Researcher: The target is a PhiH1 repressor-like protein from Natrialbaceae: MTDDSPEWMHPVDEELLRLLQDEELFMPDQLAEEVEPRAPQVAYRCRELAKYGLVTKHAMGMYDISDLGERYLAGEVDPNELEPEDDS

The starting minibinder is: SPEARAYLKKEEGDRTLYLLAMQDGDEILAYLLIKEGGESVDVPASEIEDLGDEVIVRVRHRSRRYYFRMKKEVLKMRNASDLIEFRELQ

In silico complex, binder last:
């Protein structure tokens, strides 16, 4: 079965977004308890998801899902059309 | 710093509050994440009072004042919201 996900996206990203869609805020170490990658990789994925606007980073490394992230999970957003935030 | 945790989630009308607190060595850090009307803001604690075995965290945002009191051991725990005393002061 062909995977249409963009190359920047990791297979775990959608699971992280669904966990964040629950009413709970999460830190990467909390998310890592629910997924296979360990906390440092989860932290990296959270930063990448934030660069593409799918999550919001808060103080102390807390993340929640953004409006765009919720629309992505609803099938309303093509992730191949997302552009990372650029701080050049 | 080894960890920050969401220690308290409190629904208050159109507002959701998350207290984020941790201990880093001898220093205690705290923020209140306030979500209201589709907006989010992280507000650093205005005062942290160390009582020895307990800590009081006060946060001021606009005209509202928030008070949290907990034993220090709570700062190393997860999902400990029921162990945190919360008040909104007038």
């Amino acid at each position: 079965m062909t995977d249409d996900s963009p190359e920047w996206m990791h297979p775990v990203d959608e699971e992280l977004l669904r966990l964040l869609q629950d009413e709970e805020l999460f830190m990467p170490d909390q998310l890592a308890e629910e997924v296979e990658p360990r906390a440092p990789q989860v932290a990296y994925r959270c930063r990448e998801l934030a660069k593409y606007g799918l999550v919001t980073k808060h103080a102390m490394g807390m993340y929640d899902i953004s409006d765009l992230g919720e629309r992505y999970l609803a099938g309303e957003v093509d992730p191949n059309e997302l552009e990372p935030e650029d701080d050049s | 710093s080894p960890e920050a945790r969401a220690y308290l989630k409190k629904e208050e009308g159109d507002r959701t509050l998350y207290l984020l607190a941790m201990q880093d060595g001898d220093e205690i850090l705290a923020y209140l994440l306030i979500k209201e009307g589709g907006e989010s803001v992280d507000v650093p604690a205005s005062e942290i009072e160390d009582l020895g075995d307990e800590v009081i965290v006060r946060v001021r945002h606009r005209s509202r004042r928030y008070y949290f009191r907990m034993k220090k051991e709570v700062l190393k725990m997860r999902n400990a919201s029921d162990l945190i005393e919360f008040r909104e002061l007038q």

Every structure and binding outcome here is a prediction from a modelled interface, not a measurement.

Binder R5, in the first strand, rests against target M27. Would R5Y make predicted binding worse or better?

Modeller: Worse. Tyrosine still lies against M27, so the contacts do not explain the drop.

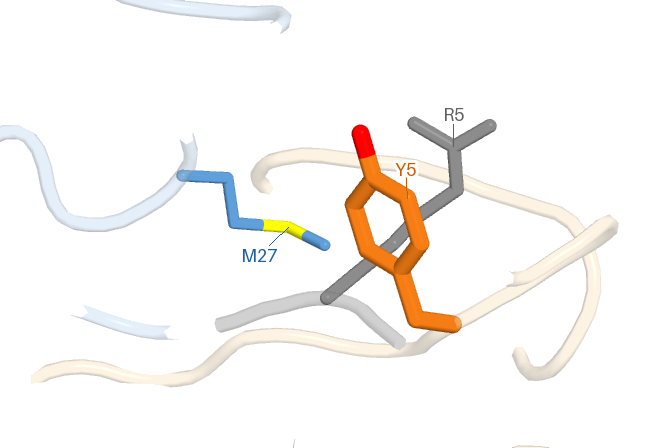
R5Y beside target M27, with the old side chain gray, the new one orange and the target blue. Each close-up shows one of several predicted models, with close polar atoms joined by dashes; some don't hold up in repeat predictions, and the text doesn't count them.

Researcher: Binder L33, in the third strand, sits against target L25 and H58. Should the L33T variant bind worse than the baseline, our best design so far?

Modeller: Yes, it is predicted to be far worse, with no reliable bound arrangement. Threonine is probably too short and polar to cover that patch as leucine does.

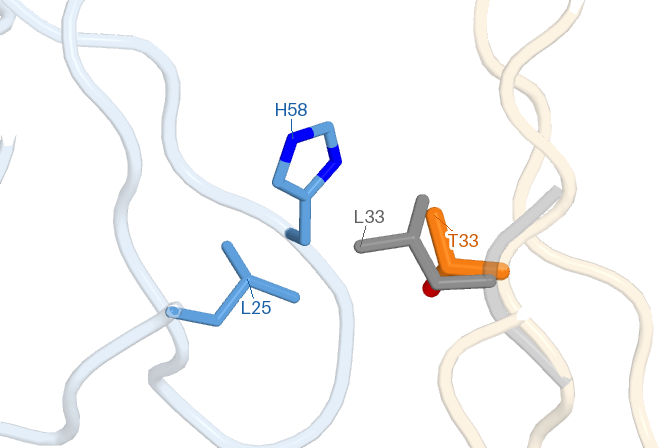
L33T overlaid on the earlier pose, with target L25 and H58.

Researcher: Binder D42, in the fourth strand, touches target H58 and A59 and hydrogen-bonds to the A59 backbone. How is binding affected by D42N?

Modeller: Negatively, in the prediction. Asparagine keeps those contacts and adds a hydrogen bond to H58, so the cause is unclear. An extra bond need not improve a design.

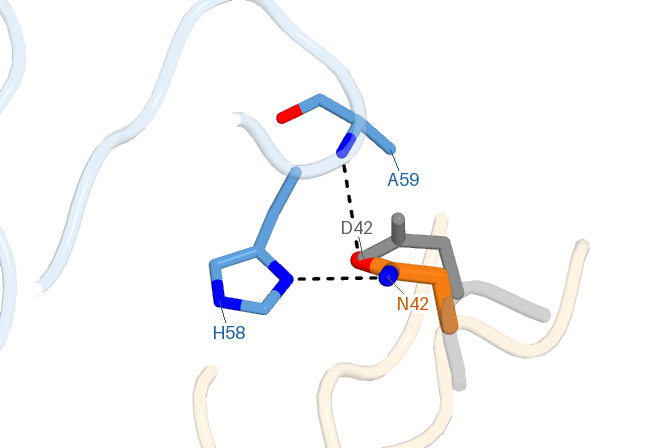
D42N with target H58 and A59.

Researcher: D42G removes that same side chain from beside target H58 and A59. Is this variant better, worse or the same as the baseline?

Modeller: Far worse, as modelled, and the binder cannot be placed with confidence. Glycine likely gives up the packing and loosens the strand.

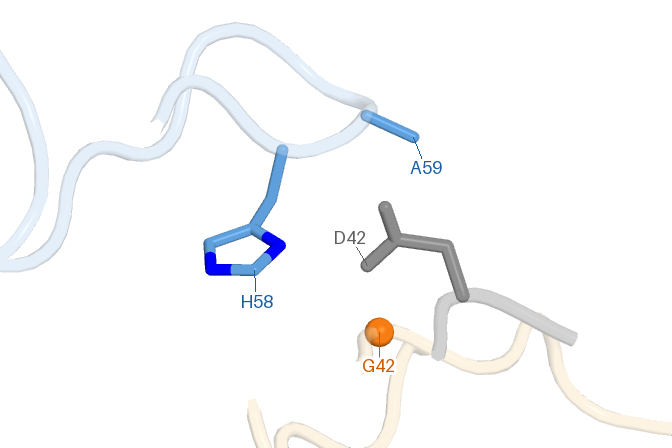
D42G with target H58 and A59.

Researcher: Binder E3 has no consistent target contact, A21 grazes target M60, and D42 meets target H58 and A59. Do E3H, A21W and D42L together give the target a stronger partner?

Modeller: No, a weaker one is predicted, and its placement is uncertain. Tryptophan may crowd its surroundings, or leucine may suit position 42 poorly, but the effects cannot be separated.

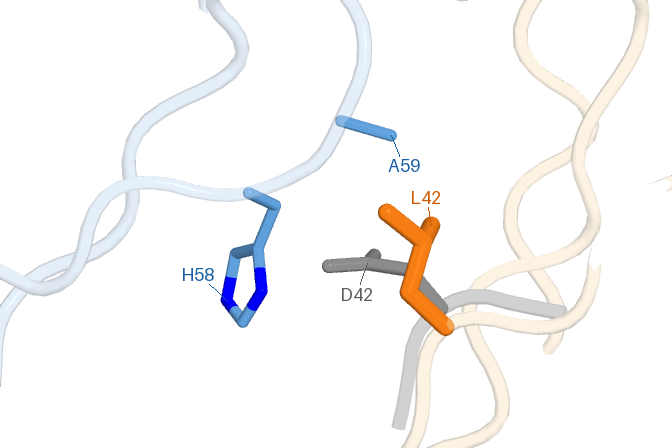
D42L overlaid on the earlier pose, with target H58 and A59.

Researcher: In the binder's loops, A4 nestles against target M27 and M60, and R78 brushes target Q30. Would A4V and R78Y, with L33T beside target L25 and H58, strengthen the grip?

Modeller: No, the predicted grip is much weaker, and no dependable pose emerges. L33T was very damaging alone and could account for this, so we learn little about the other substitutions.

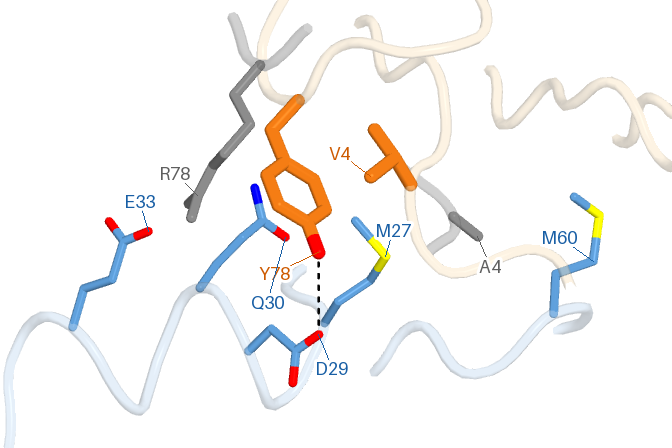
R78Y and A4V with target M27, D29, Q30, E33 and M60.

Researcher: Binder T16, in the second strand, makes no lasting contact with the target. Would T16R make binding worse or better?

Modeller: Better, by prediction, so T16R joins the baseline. Arginine has no steady partner in this model either, leaving the gain unexplained by direct contacts. The target is rich in acidic residues, so longer-range attraction is one possibility.

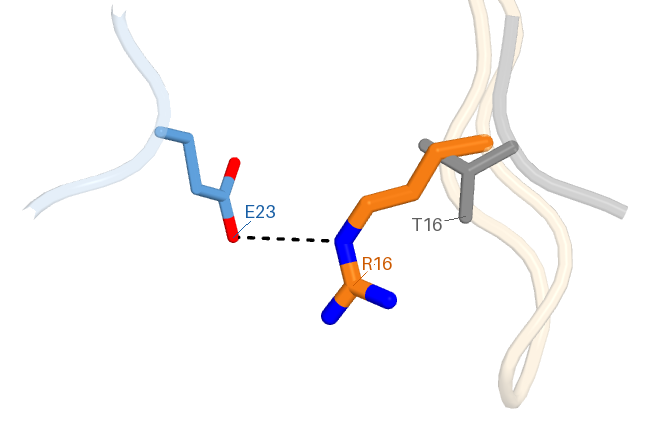
T16R with target E23, the old binder overlaid on the new pose.

Researcher: In this baseline, binder A4 touches target M27, M60 and M62, and its backbone hydrogen-bonds to target Q30. Should the A4S variant bind worse?

Modeller: Yes, far worse in the model. Serine holds none of those contacts, and binder A6 leaves target L25, although binder L20 settles against target A59 and M62. A polar hydroxyl probably fits badly among methionines that suit alanine's methyl group.

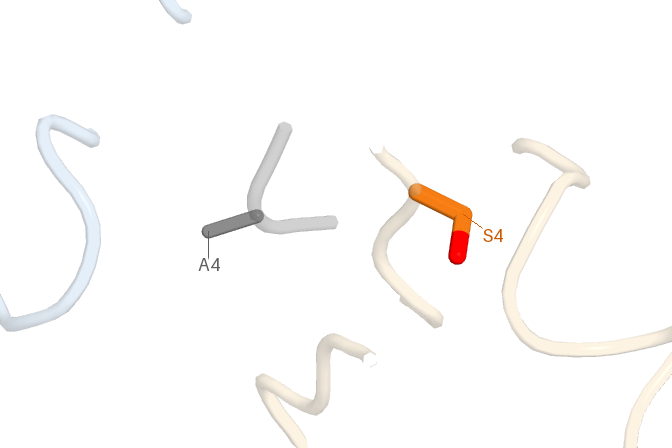
A4S, with no target residue close enough to be drawn.

Researcher: Binder L8, in the first strand, has no regular partner on the target. How is binding affected by L8R?

Modeller: It isn't, really, according to the prediction, so the baseline keeps leucine. Arginine reaches target E23 and forms a salt bridge. Such a pair may gain little because both charges already interact well with water.

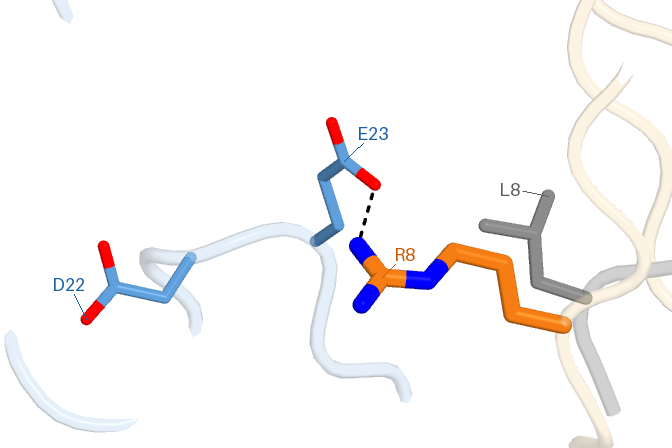
L8R with target D22 and E23.

Researcher: Binder R5 now only skims target Q30 and M62. Is the R5F variant better, worse or the same as the baseline?

Modeller: Worse, as computed. Phenylalanine just brushes Q30. Binder R78 gains contact with Q30, but binder A4 loses its hydrogen bond there and its packing against target M60. Both aromatic substitutions at position 5 remove a positive charge, which may matter against this acidic target.

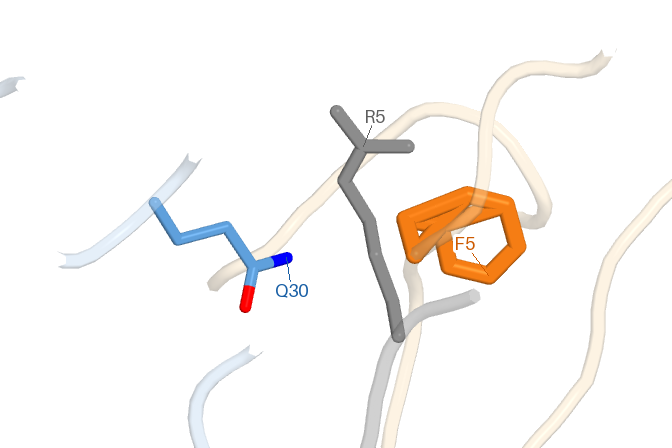
R5F with target Q30, the old binder overlaid on the new pose.

Researcher: Binder A4 sits among the target's methionines, and binder R78 now leans on target F26. Binder L20 lightly touches target L25, H58, A59, M60 and M62. Do A4M, L20F and R78I make a stronger partner?

Modeller: No, a much weaker one is expected, with no trustworthy bound structure. Larger side chains at positions 4 and 20 may overfill the interface, though no single substitution can be blamed.

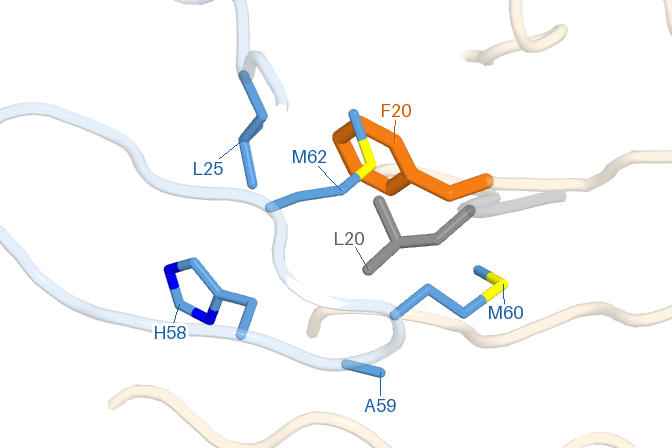
L20F overlaid on the earlier pose, with target L25, H58, A59, M60 and M62.

Researcher: Binder E11 has no stable target contact, A21 grazes target M60, and A4 meets the target's methionines and Q30. Would A4G, E11Q and A21S strengthen the grip?

Modeller: No, they greatly weaken the predicted grip. The binder shifts, with G4 and Q11 unengaged and S21 still grazing M60. Binder A6 leaves target L25, while binder L20 gains target A59 and M62, and binder R78 gains target Q30. Losing the alanine's packing would echo A4S, but this variant does not isolate it.

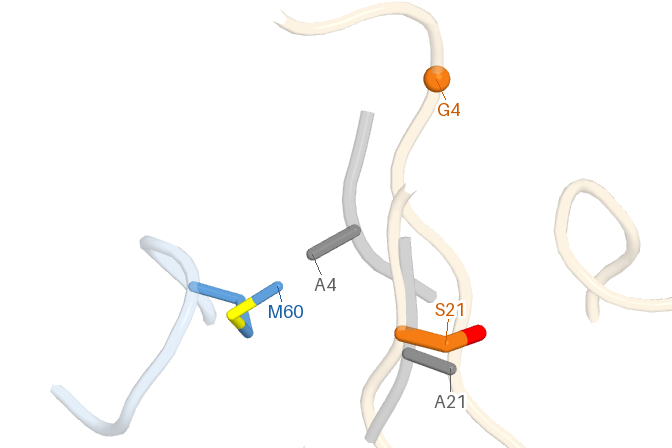
A4G and A21S with target M60, the old binder overlaid on the new pose.

Researcher: Binder L33 still lies against target L25 and H58. Would L33E make binding worse or better?

Modeller: Far worse, by prediction, and the model finds no convincing placement. Together with L33T, this suggests that the patch needs a nonpolar side chain. Burying a charge there would likely be costly.

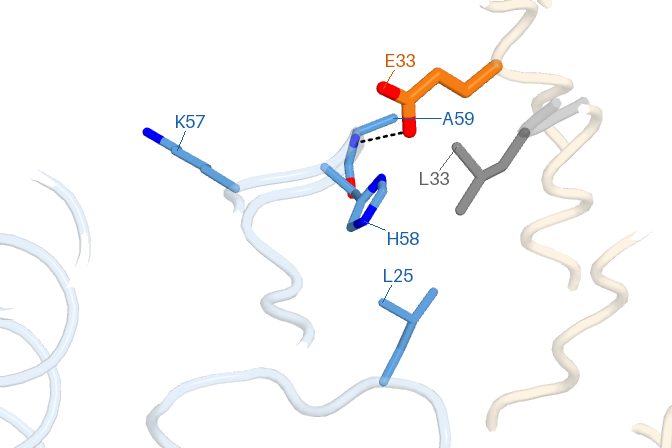
L33E with target L25, K57, H58 and A59.

Researcher: Binder E3, in a loop, now lies close to target E33, another negative charge. Should the E3Q variant bind worse than the baseline?

Modeller: No, it is predicted to bind better, and E3Q is carried forward. Glutamine rests against target Q30 and hydrogen-bonds to it. The neutral amide probably relieves repulsion while keeping glutamate's reach and adding a hydrogen-bond donor.

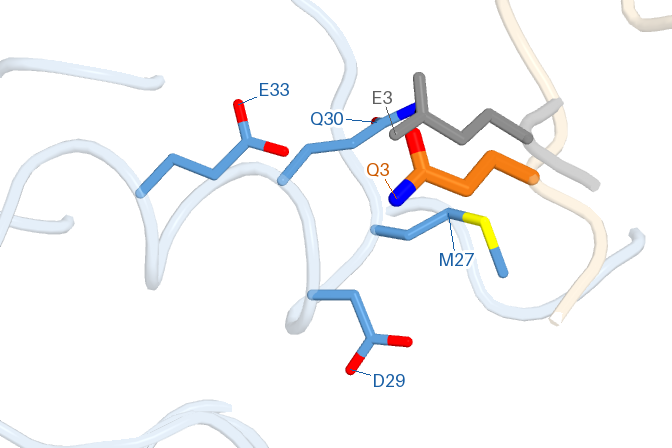
E3Q with target M27, D29, Q30 and E33.

Researcher: Binder Q23, in the second strand, has no persistent target contact. How is binding affected by Q23E?

Modeller: Very negatively, in the prediction. The new glutamate also lacks a partner. Binder Y18 gains a hydrogen bond to target E24, but binder Q3 loses its bond to target Q30, and binder A6 leaves target L25. Added negative charge may disturb the fit indirectly.

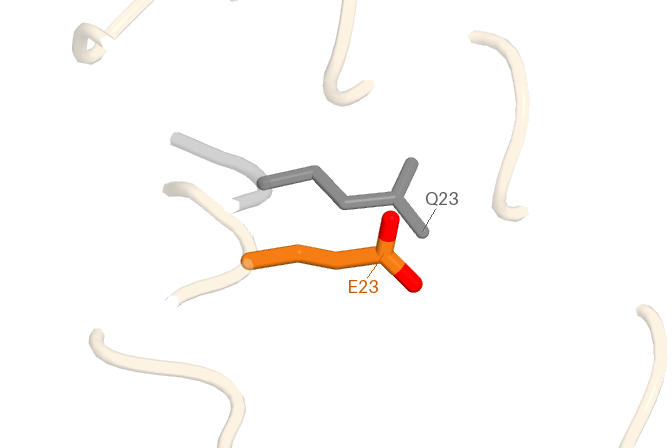
Q23E, with no target residue close enough to be drawn.

Researcher: Binder E36 and R62 do not steadily touch the target, while D42 meets target H58 and A59. Is the variant with E36R, D42N and R62G better, worse or the same?

Modeller: Better, as modelled, and it becomes the baseline. Binder R36 and G62 remain unengaged, while N42 keeps the old contacts and adds a hydrogen bond to H58. D42N alone hurt the starting design, so that bond cannot simply take the credit. The more positive net charge or the changed background may contribute.

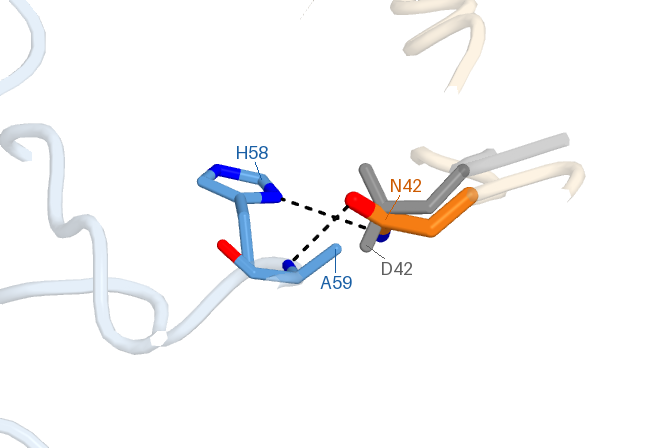
D42N with target H58 and A59.

Researcher: Binder Y18, in the second strand, hydrogen-bonds to target E23 and lies against target L25. Would Y18K strengthen the grip?

Modeller: No, the predicted grip is far weaker. The pose shifts, and lysine forms a salt bridge with target D64. Binder R16 pairs with target D67 and E70, and binder K35 hydrogen-bonds to the backbone of target I65. However, binder Q3 loses target Q30, and binder A4 loses target M60. The new charge pairs apparently cannot replace the ring's packing and the loop's fit.

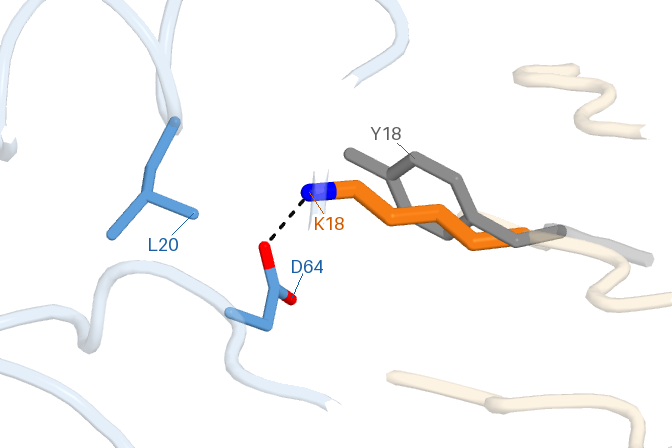
Y18K with target L20 and D64, the old binder overlaid on the new pose.

Researcher: Which design is best overall?

Modeller: The one carrying E3Q, T16R, E36R, D42N and R62G. It is predicted to bind far better than the start, with a confidently modelled interface.

Its sequence is: SPQARAYLKKEEGDRRLYLLAMQDGDEILAYLLIKRGGESVNVPASEIEDLGDEVIVRVRHGSRRYYFRMKKEVLKMRNASDLIEFRELQ

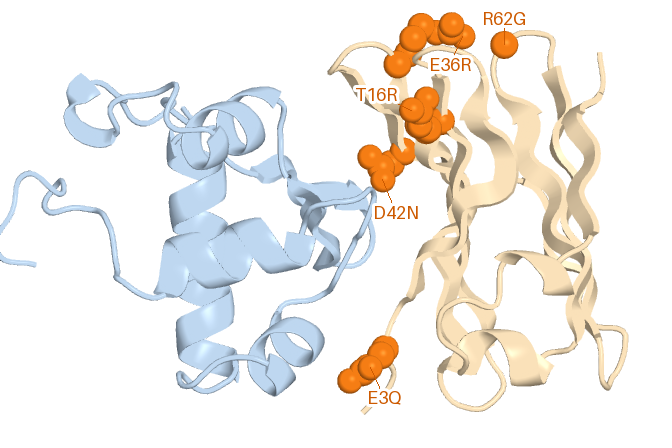
The final complex, with the target pale blue, the binder pale orange and side chains that differ from the start as orange spheres.

Researcher: What does this target want from a binder?

Modeller: The predictions favor close nonpolar packing bordered by polar contacts. Binder position 4 suits a small nonpolar alanine against target M27, M60 and M62. Position 33 suits leucine against target H58, and position 18 suits tyrosine, which both covers target L25 and hydrogen-bonds to target E23. Binder A6, M22 and Y31 extend the packing across target L25, A59, M60 and M62, though no variant tests them.

Around that core, the best design has neutral amides, with binder Q3 bonding to target Q30 and binder N42 to target H58 and the A59 backbone, although N42 is favored only in combination. In the final model, binder R16 and K35 form salt bridges with target E23 and D64, respectively.

The predictions disfavor serine at binder position 4, polar replacements for L33, aromatics at 5, glycine at 42 and an acid at 23. They tend to favor a less negative binder, but an added salt bridge is no guarantee of improvement, especially when it displaces packing such as that of Y18.